# Designing an antibody against a ribosome modulation factor-related protein

The target is a ribosome modulation factor-related protein from Gammaproteobacteria: MNIKEIDQPKWSLETLNKAYRKGYLFGLSGESNTHCPYQSEVIAAAWEAGWMDGTTAATDASRQTAIA

The starting Fv, with heavy (HC) and light (LC) chains each numbered sequentially: VH: EVQLLESGGGLVQPGGSLRLSCAASGFTFSGALMSWVRQAPGKGLEWVSSILDLRGYAYYADSVKGRFTISRDNSKNTLYLQMNSLRAEDTAVYYCARNHFSVVNDSVTLDVWGQGTTVTVSS VL: QAVLTQPASLSASPGASASLTCTLRSGISVGSKNIYWYQQKPGSPPQYLLRYKSDSDKQQGSGVPSRFSGSKDASANAGILLISGLQSEDEADYYCMILQGTSQVFGGGTKLTVL

Backbone model:
Amino acid sequence: MNIKEIDQPKWSLETLNKAYRKGYLFGLSGESNTHCPYQSEVIAAAWEAGWMDGTTAATDASRQTAIA
Amino acid sequence: EVQLLESGGGLVQPGGSLRLSCAASGFTFSGALMSWVRQAPGKGLEWVSSILDLRGYAYYADSVKGRFTISRDNSKNTLYLQMNSLRAEDTAVYYCARNHFSVVNDSVTLDVWGQGTTVTVSS
Amino acid sequence: QAVLTQPASLSASPGASASLTCTLRSGISVGSKNIYWYQQKPGSPPQYLLRYKSDSDKQQGSGVPSRFSGSKDASANAGILLISGLQSEDEADYYCMILQGTSQVFGGGTKLTVL
């Protein structure tokens, strides 16, 4: 496990949440994770976490729609 | 059901070390932001550390920087806190908690808490 | 100077209302912050109650009764937790919290007694 300590926080949790939400919307819409717009590795990691959750939500929605 | 269960607390002498564990179940552990929050006897809550999953980025309160290391093992759904150079003021109940990133606003809540594990630092 | 200041204790009668304040340090405006509230009963971990930023940007925690609500007093630079129709089970410690950078900063807590 590779852990990186951040000596001074350069990012707020709200900034990470904003990136998470944008990634979530991309994943929900079926877009590729190669479309991450962030250069910062820290902010990009939050975006990717959102993208993964959005992709999962899209998969769940497709299963429910197919039943209907 | 979503559950967090801490373990590894105990009695330790000043300058000693202790590793806390937090077993998670009932949710997708990978991708979650996880935190440790402590509460000294008769005192309020104090955030200790958080870890963002995908690249292992960790954040610490000034009071524990350089002494504590947060980590996670996603294959075991387990969060860890390695505590070194312990001091009497580190005596507390240590809670494991999950941060929830809202998908509709900028909120980041501590929405799930474990029962806590007690660390006592005393001669 | 503490980042968040809460009164140490507050008493109120059953059926009445309690107004719990969370005052932010000078230099941090309450208007720009989400104010998070947590309840802790003796022997239990804290539980999320609610978040308030504005009347159009707020959230009740899961299963939290509507008699719990948030507000702000801009002139006092404070977040407020209002508990109406007090019940004996509302006797607890209440913590406010704000996000500051990557830190999660708690107030000192208020012990609410229902007499």
């Amino acid at each position: 496990m590779n852990i990186k300590e951040i000596d001074q926080p350069k990012w707020s949790l709200e900034t990470l949440n904003k990136a998470y939400r944008k990634g979530y919307l991309f994943g929900l819409s079926g877009e590729s994770n190669t479309h991450c717009p962030y250069q910062s590795e820290v902010i990009a990691a939050a975006w990717e976490a959102g993208w993964m959750d959005g992709t999962t939500a899209a998969t769940d929605a497709s299963r429910q729609t197919a039943i209907a | 059901e979503v559950q967090l269960l801490e373990s590894g607390g105990g009695l330790v002498q000043p300058g000693g070390s202790l590793r806390l564990s937090c077993a998670a179940s009932g949710f997708t552990f990978s991708g979650a932001l996880m935190s440790w929050v402590r509460q000294a006897p008769g005192k309020g809550l104090e955030w200790v550390s958080s870890i963002l999953d995908l690249r292992g980025y960790a954040y610490y309160a000034d009071s524990v920087k350089g002494r504590f290391t947060i980590s996670r093992d996603n294959s075991k759904n387990t969060l860890y806190l390695q505590m070194n150079s312990l001091r009497a003021e580190d005596t507390a109940v240590y809670y494991c908690a999950r941060n929830h990133f809202s998908v509709v606003n900028d909120s980041v809540t501590l929405d799930v808490w474990g029962q806590g594990t007690t660390v006592t630092v005393s001669s | 100077q503490a980042v968040l200041t809460q009164p140490a204790s507050l008493s109120a009668s059953p059926g009445a209302s309690a107004s719990l304040t969370c005052t932010l340090r000078s230099g941090i405006s309450v208007g720009s912050k989400n104010i998070y509230w947590y309840q802790q009963k003796p022997g239990s971990p804290p539980q999320y109650l609610l978040r308030y930023k504005s009347d159009s940007d707020k959230q009740q925690g899961s299963g939290v009764p509507s008699r719990f609500s948030g507000s702000k007093d801009a002139s006092a630079n404070a977040g407020i937790l209002l508990i109406s129709g007090l019940q004996s089970e509302d006797e607890a410690d209440y913590y406010c919290m704000i996000l500051q950078g990557t830190s999660q900063v708690f107030g000192g807590g208020t012990k609410l007694t229902v007499l």

All structures and binding effects here are model predictions, and experiments might show something different.

## Step 1

Does HC Gly31Ile + Tyr57Trp improve binding, or is it a liability?

It is a large predicted liability. Beforehand, HC Gly31 grazes target Ala49, while HC Tyr57 lies against target Lys4, Ile6, Glu41 and Val42 and hydrogen-bonds to Glu41. The variant cannot be placed reliably. Either larger side chain could be crowding the interface.

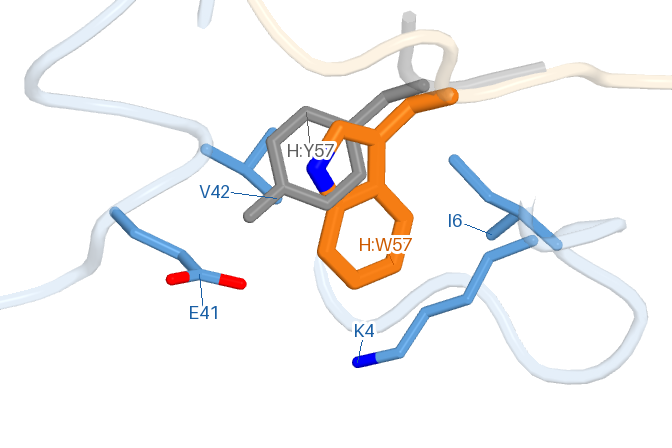
HC Tyr57Trp, with the old side chain gray, the new one orange, and target Lys4, Ile6, Glu41 and Val42 blue. These views use one predicted model apiece and draw its polar contacts as dashes; the text follows the consensus of the predictions, so the two can differ.

## Step 2

How does HC Thr109Ala affect recognition of the target?

Predicted recognition suffers. Neither residue at this CDR-H3 position touches the target consistently, so the contacts leave the loss unexplained.

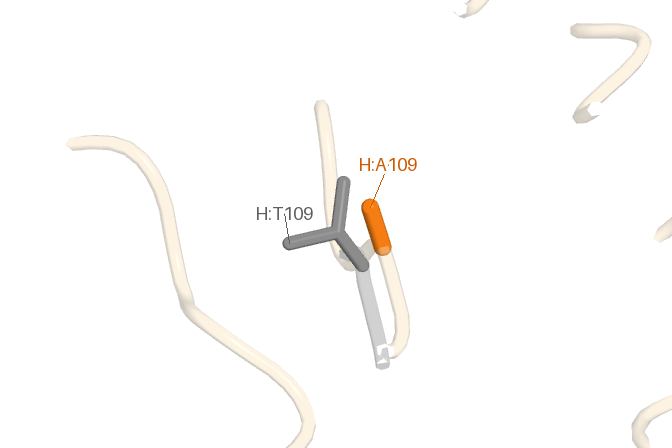
HC Thr109Ala, with no target residue near enough to draw.

## Step 3

True or false: with HC Gly56Val, the antibody binds less well than the working design.

True, it is predicted to bind far less well. In CDR-H2, HC Gly56 forms a backbone hydrogen bond with target Lys4, whereas the variant has no dependable placement. The loop may need a conformation that glycine adopts easily and valine resists.

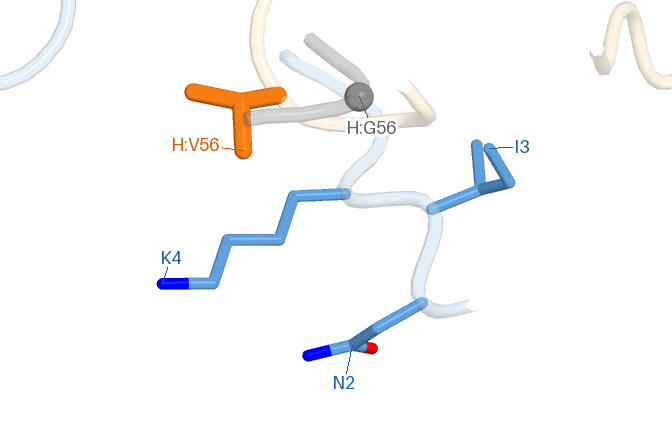
HC Gly56Val overlaid on the earlier pose, beside target Asn2, Ile3 and Lys4.

## Step 4

Does HC Asn105Ile help binding or hurt it?

It hurts predicted binding badly. The backbone of HC Asn105 hydrogen-bonds to target Arg21, but with isoleucine no trustworthy complex emerges. A branched, hydrophobic side chain may distort this stretch of CDR-H3.

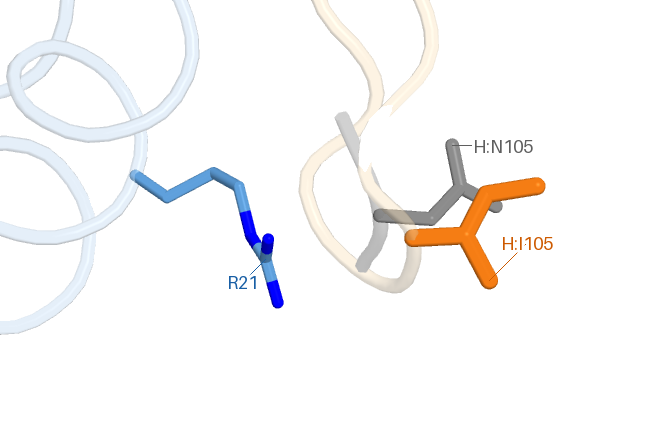
HC Asn105Ile beside target Arg21.

## Step 5

What does HC Arg55Lys + Val104Arg do to recognition?

Modelled recognition suffers. HC Arg55 forms a salt bridge with target Glu48, hydrogen-bonds to the Glu41 backbone and rests on Ala45; lysine only brushes the latter two. HC Arg104 gains a backbone hydrogen bond to target Arg21, which valine merely grazes. HC Leu54 and Arg72 lose contact with target Ala49 and Met1, respectively. Lysine's shorter reach may matter, though neither mutation is tested alone.

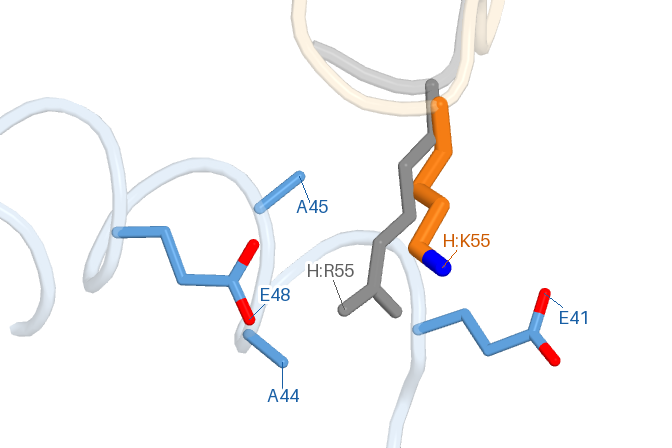
HC Arg55Lys beside target Glu41, Ala44, Ala45 and Glu48.

## Step 6

True or false: HC Ala58Met + Phe101Thr weakens binding.

True, predicted binding is far weaker, and the antibody's position becomes uncertain. Beforehand, HC Ala58 pairs its backbone with target Lys4 and Ile6, and HC Phe101 lies against target Asn17 and Tyr20. Losing the aromatic ring could be costly, but methionine may contribute.

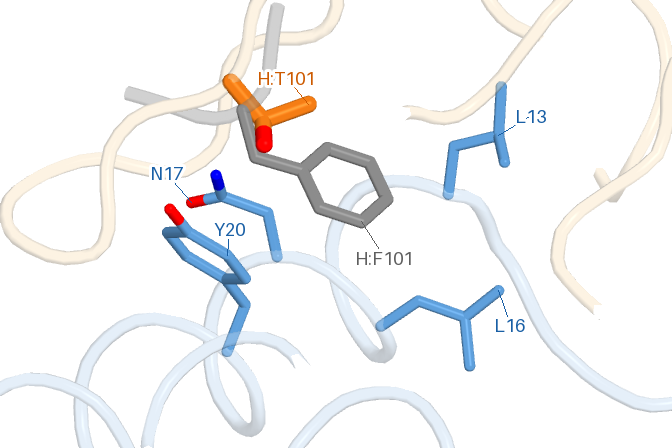
HC Phe101Thr overlaid on the earlier pose, beside target Leu13, Leu16, Asn17 and Tyr20.

## Step 7

Is HC Gly31Thr an asset or a liability?

It improves predicted binding and joins the working design. Where glycine in CDR-H1 only skims target Ala49, threonine sits against Ala49, Met52 and Asp53 and hydrogen-bonds to that aspartate. Its methyl and hydroxyl seem to suit this partly hydrophobic, partly acidic helix surface. The gain comes although HC Gly56 and Ala58 lose their backbone bonds to target Lys4, and HC Tyr57 leaves target Ile6.

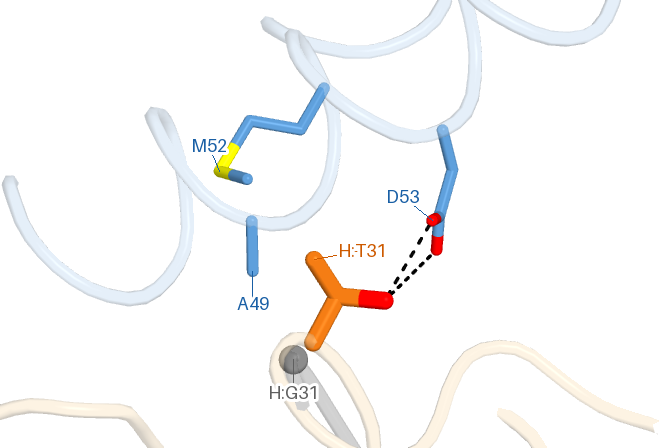
HC Gly31Thr beside target Ala49, Met52 and Asp53.

## Step 8

How does recognition respond to HC Thr31Leu + LC Thr102Trp?

Predicted recognition suffers greatly, and the antibody docks differently. HC residue 31 loses its hydrogen bond to target Asp53 and moves to target Lys10 and Leu13. LC residue 102 leaves target Pro9 for Leu16, Ala45 and Ala46, hydrogen-bonding to the Ala45 backbone. The earlier arrangement may lack room for one or both larger residues.

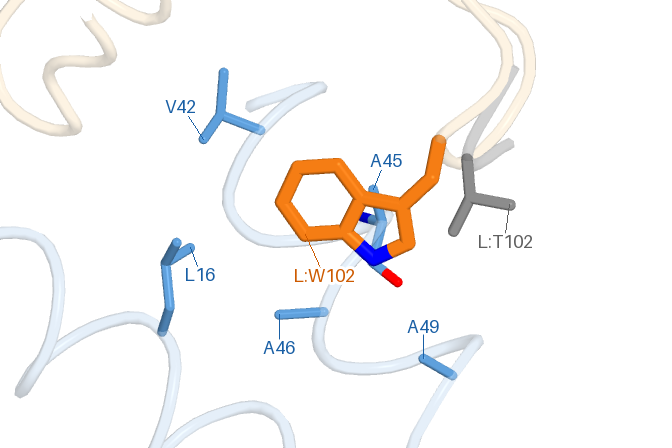
LC Thr102Trp, with the old binder overlaid on the new pose, beside target Leu16, Val42, Ala45, Ala46 and Ala49.

## Step 9

True or false: with HC Val104Phe + Ser107Ala, binding falls below that of the working design.

False, predicted binding improves, and both mutations are kept. HC residue 104 still only brushes target Arg21, and HC residue 107 retains its backbone hydrogen bond to target Asn17. HC Asp106 even loses its packing and salt bridge with target Lys18. These contacts do not explain the gain.

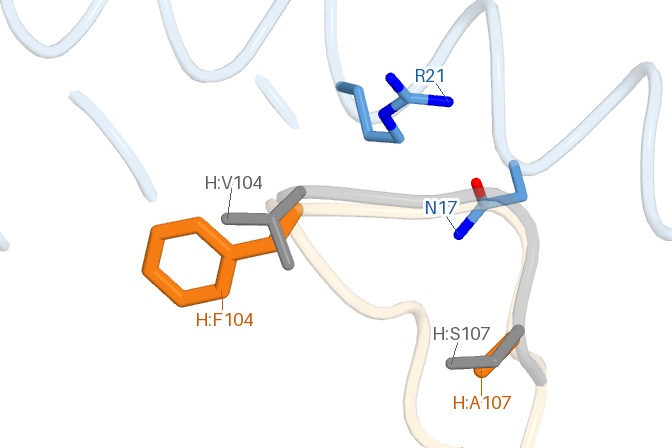
HC Val104Phe + Ser107Ala beside target Asn17 and Arg21.

## Step 10

Does HC Asn105Glu + Asp106Tyr strengthen binding or weaken it?

It sharply weakens predicted binding. HC residue 105 loses its light contact with target Asn17 and Arg21. HC residue 106 trades target Glu14 for packing and a hydrogen bond with Arg21. The HC Val103 backbone also bonds to target Arg21, but HC Ser102 releases target Asn17 and HC Tyr60 leaves target Asp7. CDR-H3 may be shifting unfavorably.

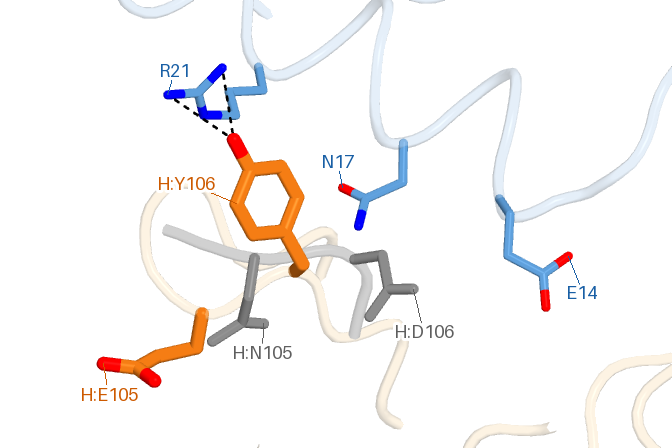
HC Asn105Glu + Asp106Tyr beside target Glu14, Asn17 and Arg21.

## Step 11

What is the effect of HC Thr31Ser + Arg55Trp on recognition?

Computed recognition suffers. HC Ser31 keeps target Ala49 and the hydrogen bond to target Asp53 but loses Met52, plausibly for want of a methyl group. HC Trp55 gives up arginine's contact with target Ala45 and salt bridge to Glu48, and HC Tyr60 leaves target Asp7. Either mutation could be responsible.

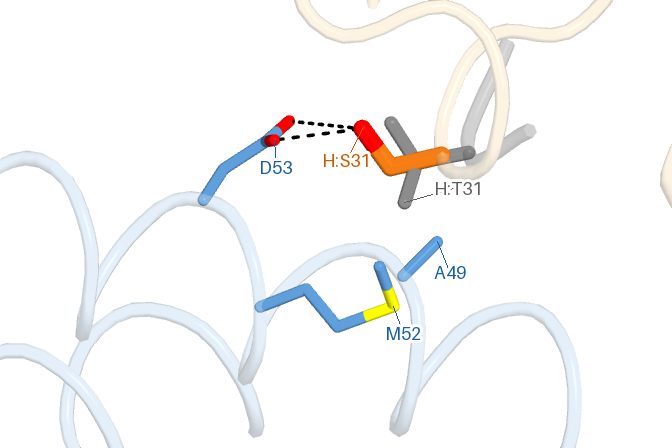
HC Thr31Ser beside target Ala49, Met52 and Asp53.

## Step 12

True or false: HC Ala58Leu reduces affinity.

False, predicted affinity is about the same, and the working design keeps alanine. HC Ala58 by now only grazes target Ile6 and Asp7, so leucine's lack of lasting contact probably costs little. Contacts from HC Tyr57 to target Ala45 and HC Tyr60 to target Asp7 also lapse.

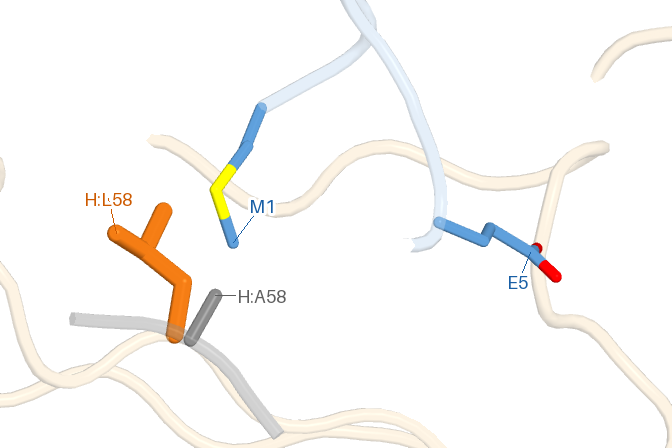
HC Ala58Leu beside target Met1 and Glu5.

## Step 13

Does LC Gln104Leu improve binding, or is it a liability?

It is a predicted liability. In CDR-L3, LC Gln104 rests against target Leu13, which the replacement hardly reaches. Glutamine's length may matter more than added hydrophobicity.

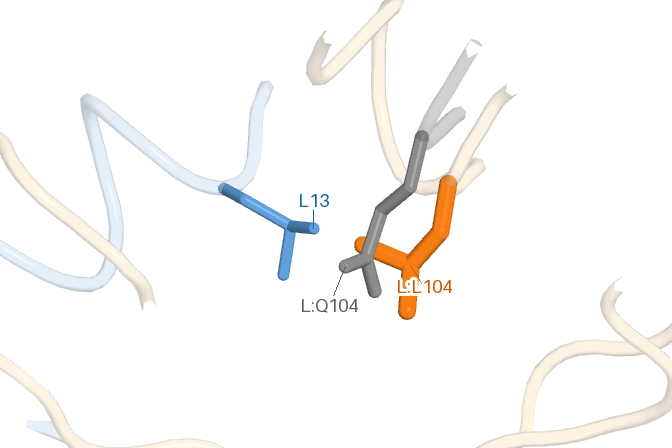
LC Gln104Leu beside target Leu13.

## Step 14

How does HC Asn105Ser affect recognition?

Predicted recognition looks essentially the same, so asparagine stays. Serine replaces light contact with target Asn17 and Arg21 with a backbone hydrogen bond to Arg21, while HC Tyr60 leaves target Asp7. A small polar residue may preserve the loop shape where isoleucine does not.

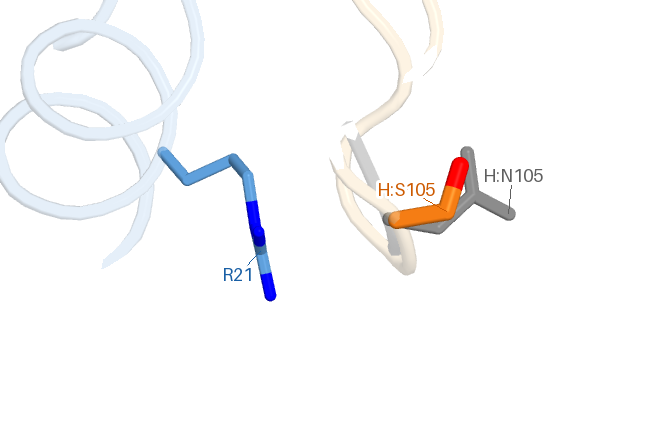
HC Asn105Ser beside target Arg21.

## Step 15

True or false: with HC Val103Ile + LC Gly101Asn, the antibody no longer binds as well.

False, it is predicted to bind about as well, and neither mutation is adopted. HC residue 103 still meets target Tyr24. LC residue 101 keeps its hydrogen bond with target Leu13, which uses only backbone atoms. HC Tyr60 loses target Asp7 without evident cost.

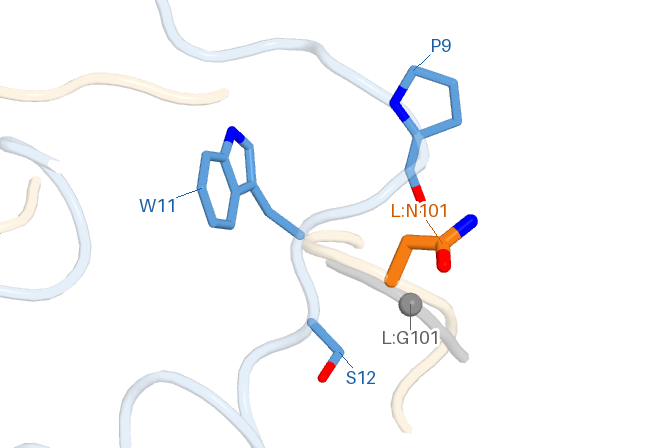
LC Gly101Asn beside target Pro9, Trp11 and Ser12.

## Step 16

Does HC Asn105Gly + LC Leu99Ile help binding or hurt it?

It hurts modelled binding severely. HC residue 105 still skims target Asn17 and Arg21, and LC residue 99 still contacts target Leu13 and Glu14. However, HC Asp106 leaves target Glu14, and HC Tyr60 leaves target Asp7. Glycine may loosen CDR-H3, or isoleucine may fit poorly; the contacts cannot decide.

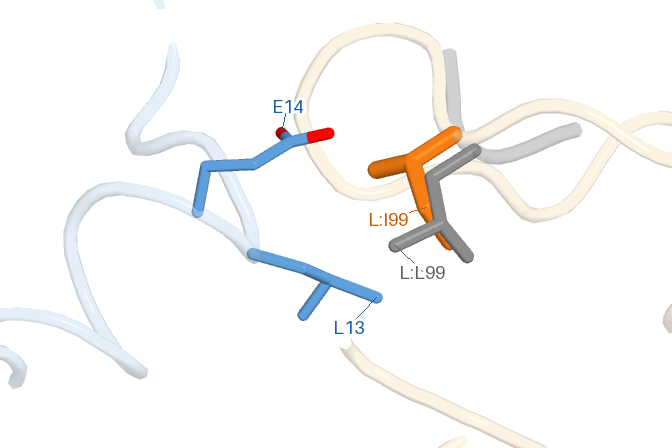
LC Leu99Ile beside target Leu13 and Glu14.

## Step 17

What does HC Ser30Asp + Val103Ile do to recognition?

Computed recognition is essentially unchanged, and the working design stands. HC residue 30 loses a faint contact with target Met52, and HC Tyr60 leaves target Asp7. HC Ile103 again lies against target Tyr24, whose ring seems to accept either aliphatic partner.

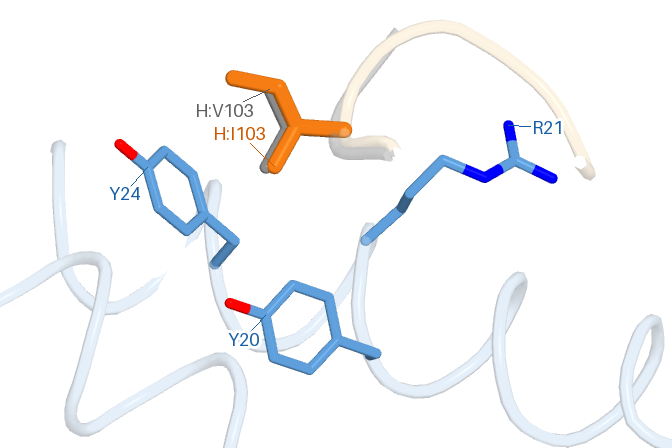
HC Val103Ile beside target Tyr20, Arg21 and Tyr24.

## Step 18

True or false: HC Asp53Pro + LC Thr102Ser weakens binding.

False, predicted binding improves, and both mutations are kept. HC Asp53 only grazes target Ala45, whereas proline settles against target Ala49. LC Ser102 retains target Pro9 and adds Trp11. HC Leu52 gains target Trp11, Leu16 and Val42, while HC Arg55 leaves target Ala45 and HC Tyr57 loses its packing and hydrogen bond with target Glu41. Proline may reshape CDR-H2 for hydrophobic contact, and serine may free space, but their contributions cannot be separated.

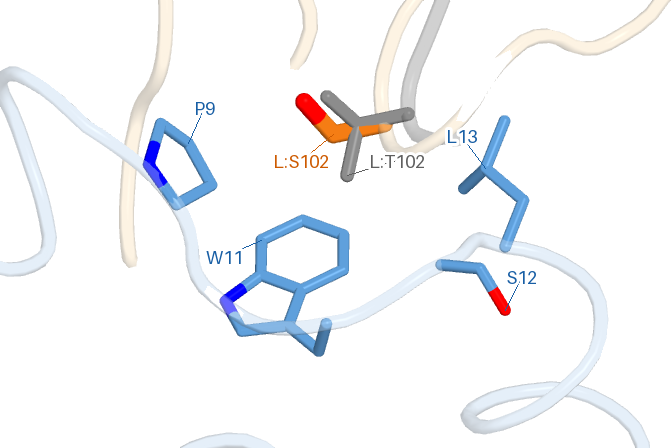
LC Thr102Ser beside target Pro9, Trp11, Ser12 and Leu13.

## What the target wants

The best design carries HC Gly31Thr + Asp53Pro + Val104Phe + Ser107Ala and LC Thr102Ser. It has a confidently modelled interface and far better predicted binding than the start.

Its sequence: VH: EVQLLESGGGLVQPGGSLRLSCAASGFTFSTALMSWVRQAPGKGLEWVSSILPLRGYAYYADSVKGRFTISRDNSKNTLYLQMNSLRAEDTAVYYCARNHFSVFNDAVTLDVWGQGTTVTVSS VL: QAVLTQPASLSASPGASASLTCTLRSGISVGSKNIYWYQQKPGSPPQYLLRYKSDSDKQQGSGVPSRFSGSKDASANAGILLISGLQSEDEADYYCMILQGSSQVFGGGTKLTVL

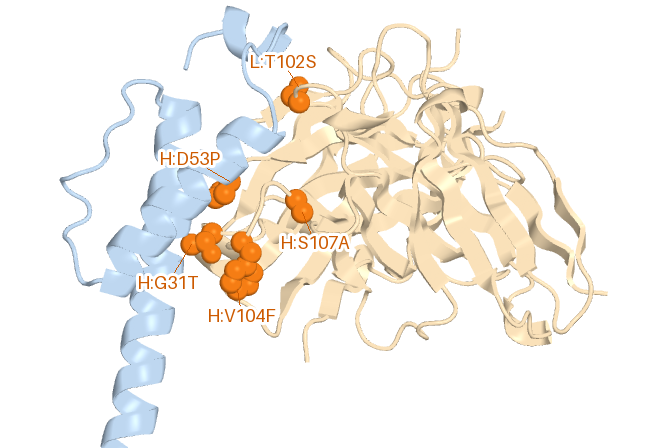
The final complex, with the target pale blue, the binder pale orange and the mutated side chains as orange spheres.

Against target Ala49, Met52 and Asp53, the predictions favor compact, hydrogen-bonding threonine at HC 31, with nonpolar HC Pro53 and Leu54 nearby. Around target Trp11, they favor hydrophobic or aromatic HC Leu52, Tyr57 and Tyr59, alongside small LC Ser102.

Along the target helix from Leu13 to Tyr24, they favor aromatic HC Phe101, valine or isoleucine at HC 103, aliphatic HC Val108 and LC Leu99, and the reach of LC Gln104. Backbone hydrogen bonds to target Leu13, Asn17 and Arg21 suggest that loop shape matters too, and the predictions support keeping HC Gly56, HC Thr109 and a small polar residue at HC 105.

They disfavor branched hydrophobic residues at HC 56, HC 105 and LC 104. Bulky replacements at HC 31 or LC 102 and the loss of HC Arg55 or Phe101 also look risky, though that evidence comes only from paired mutations.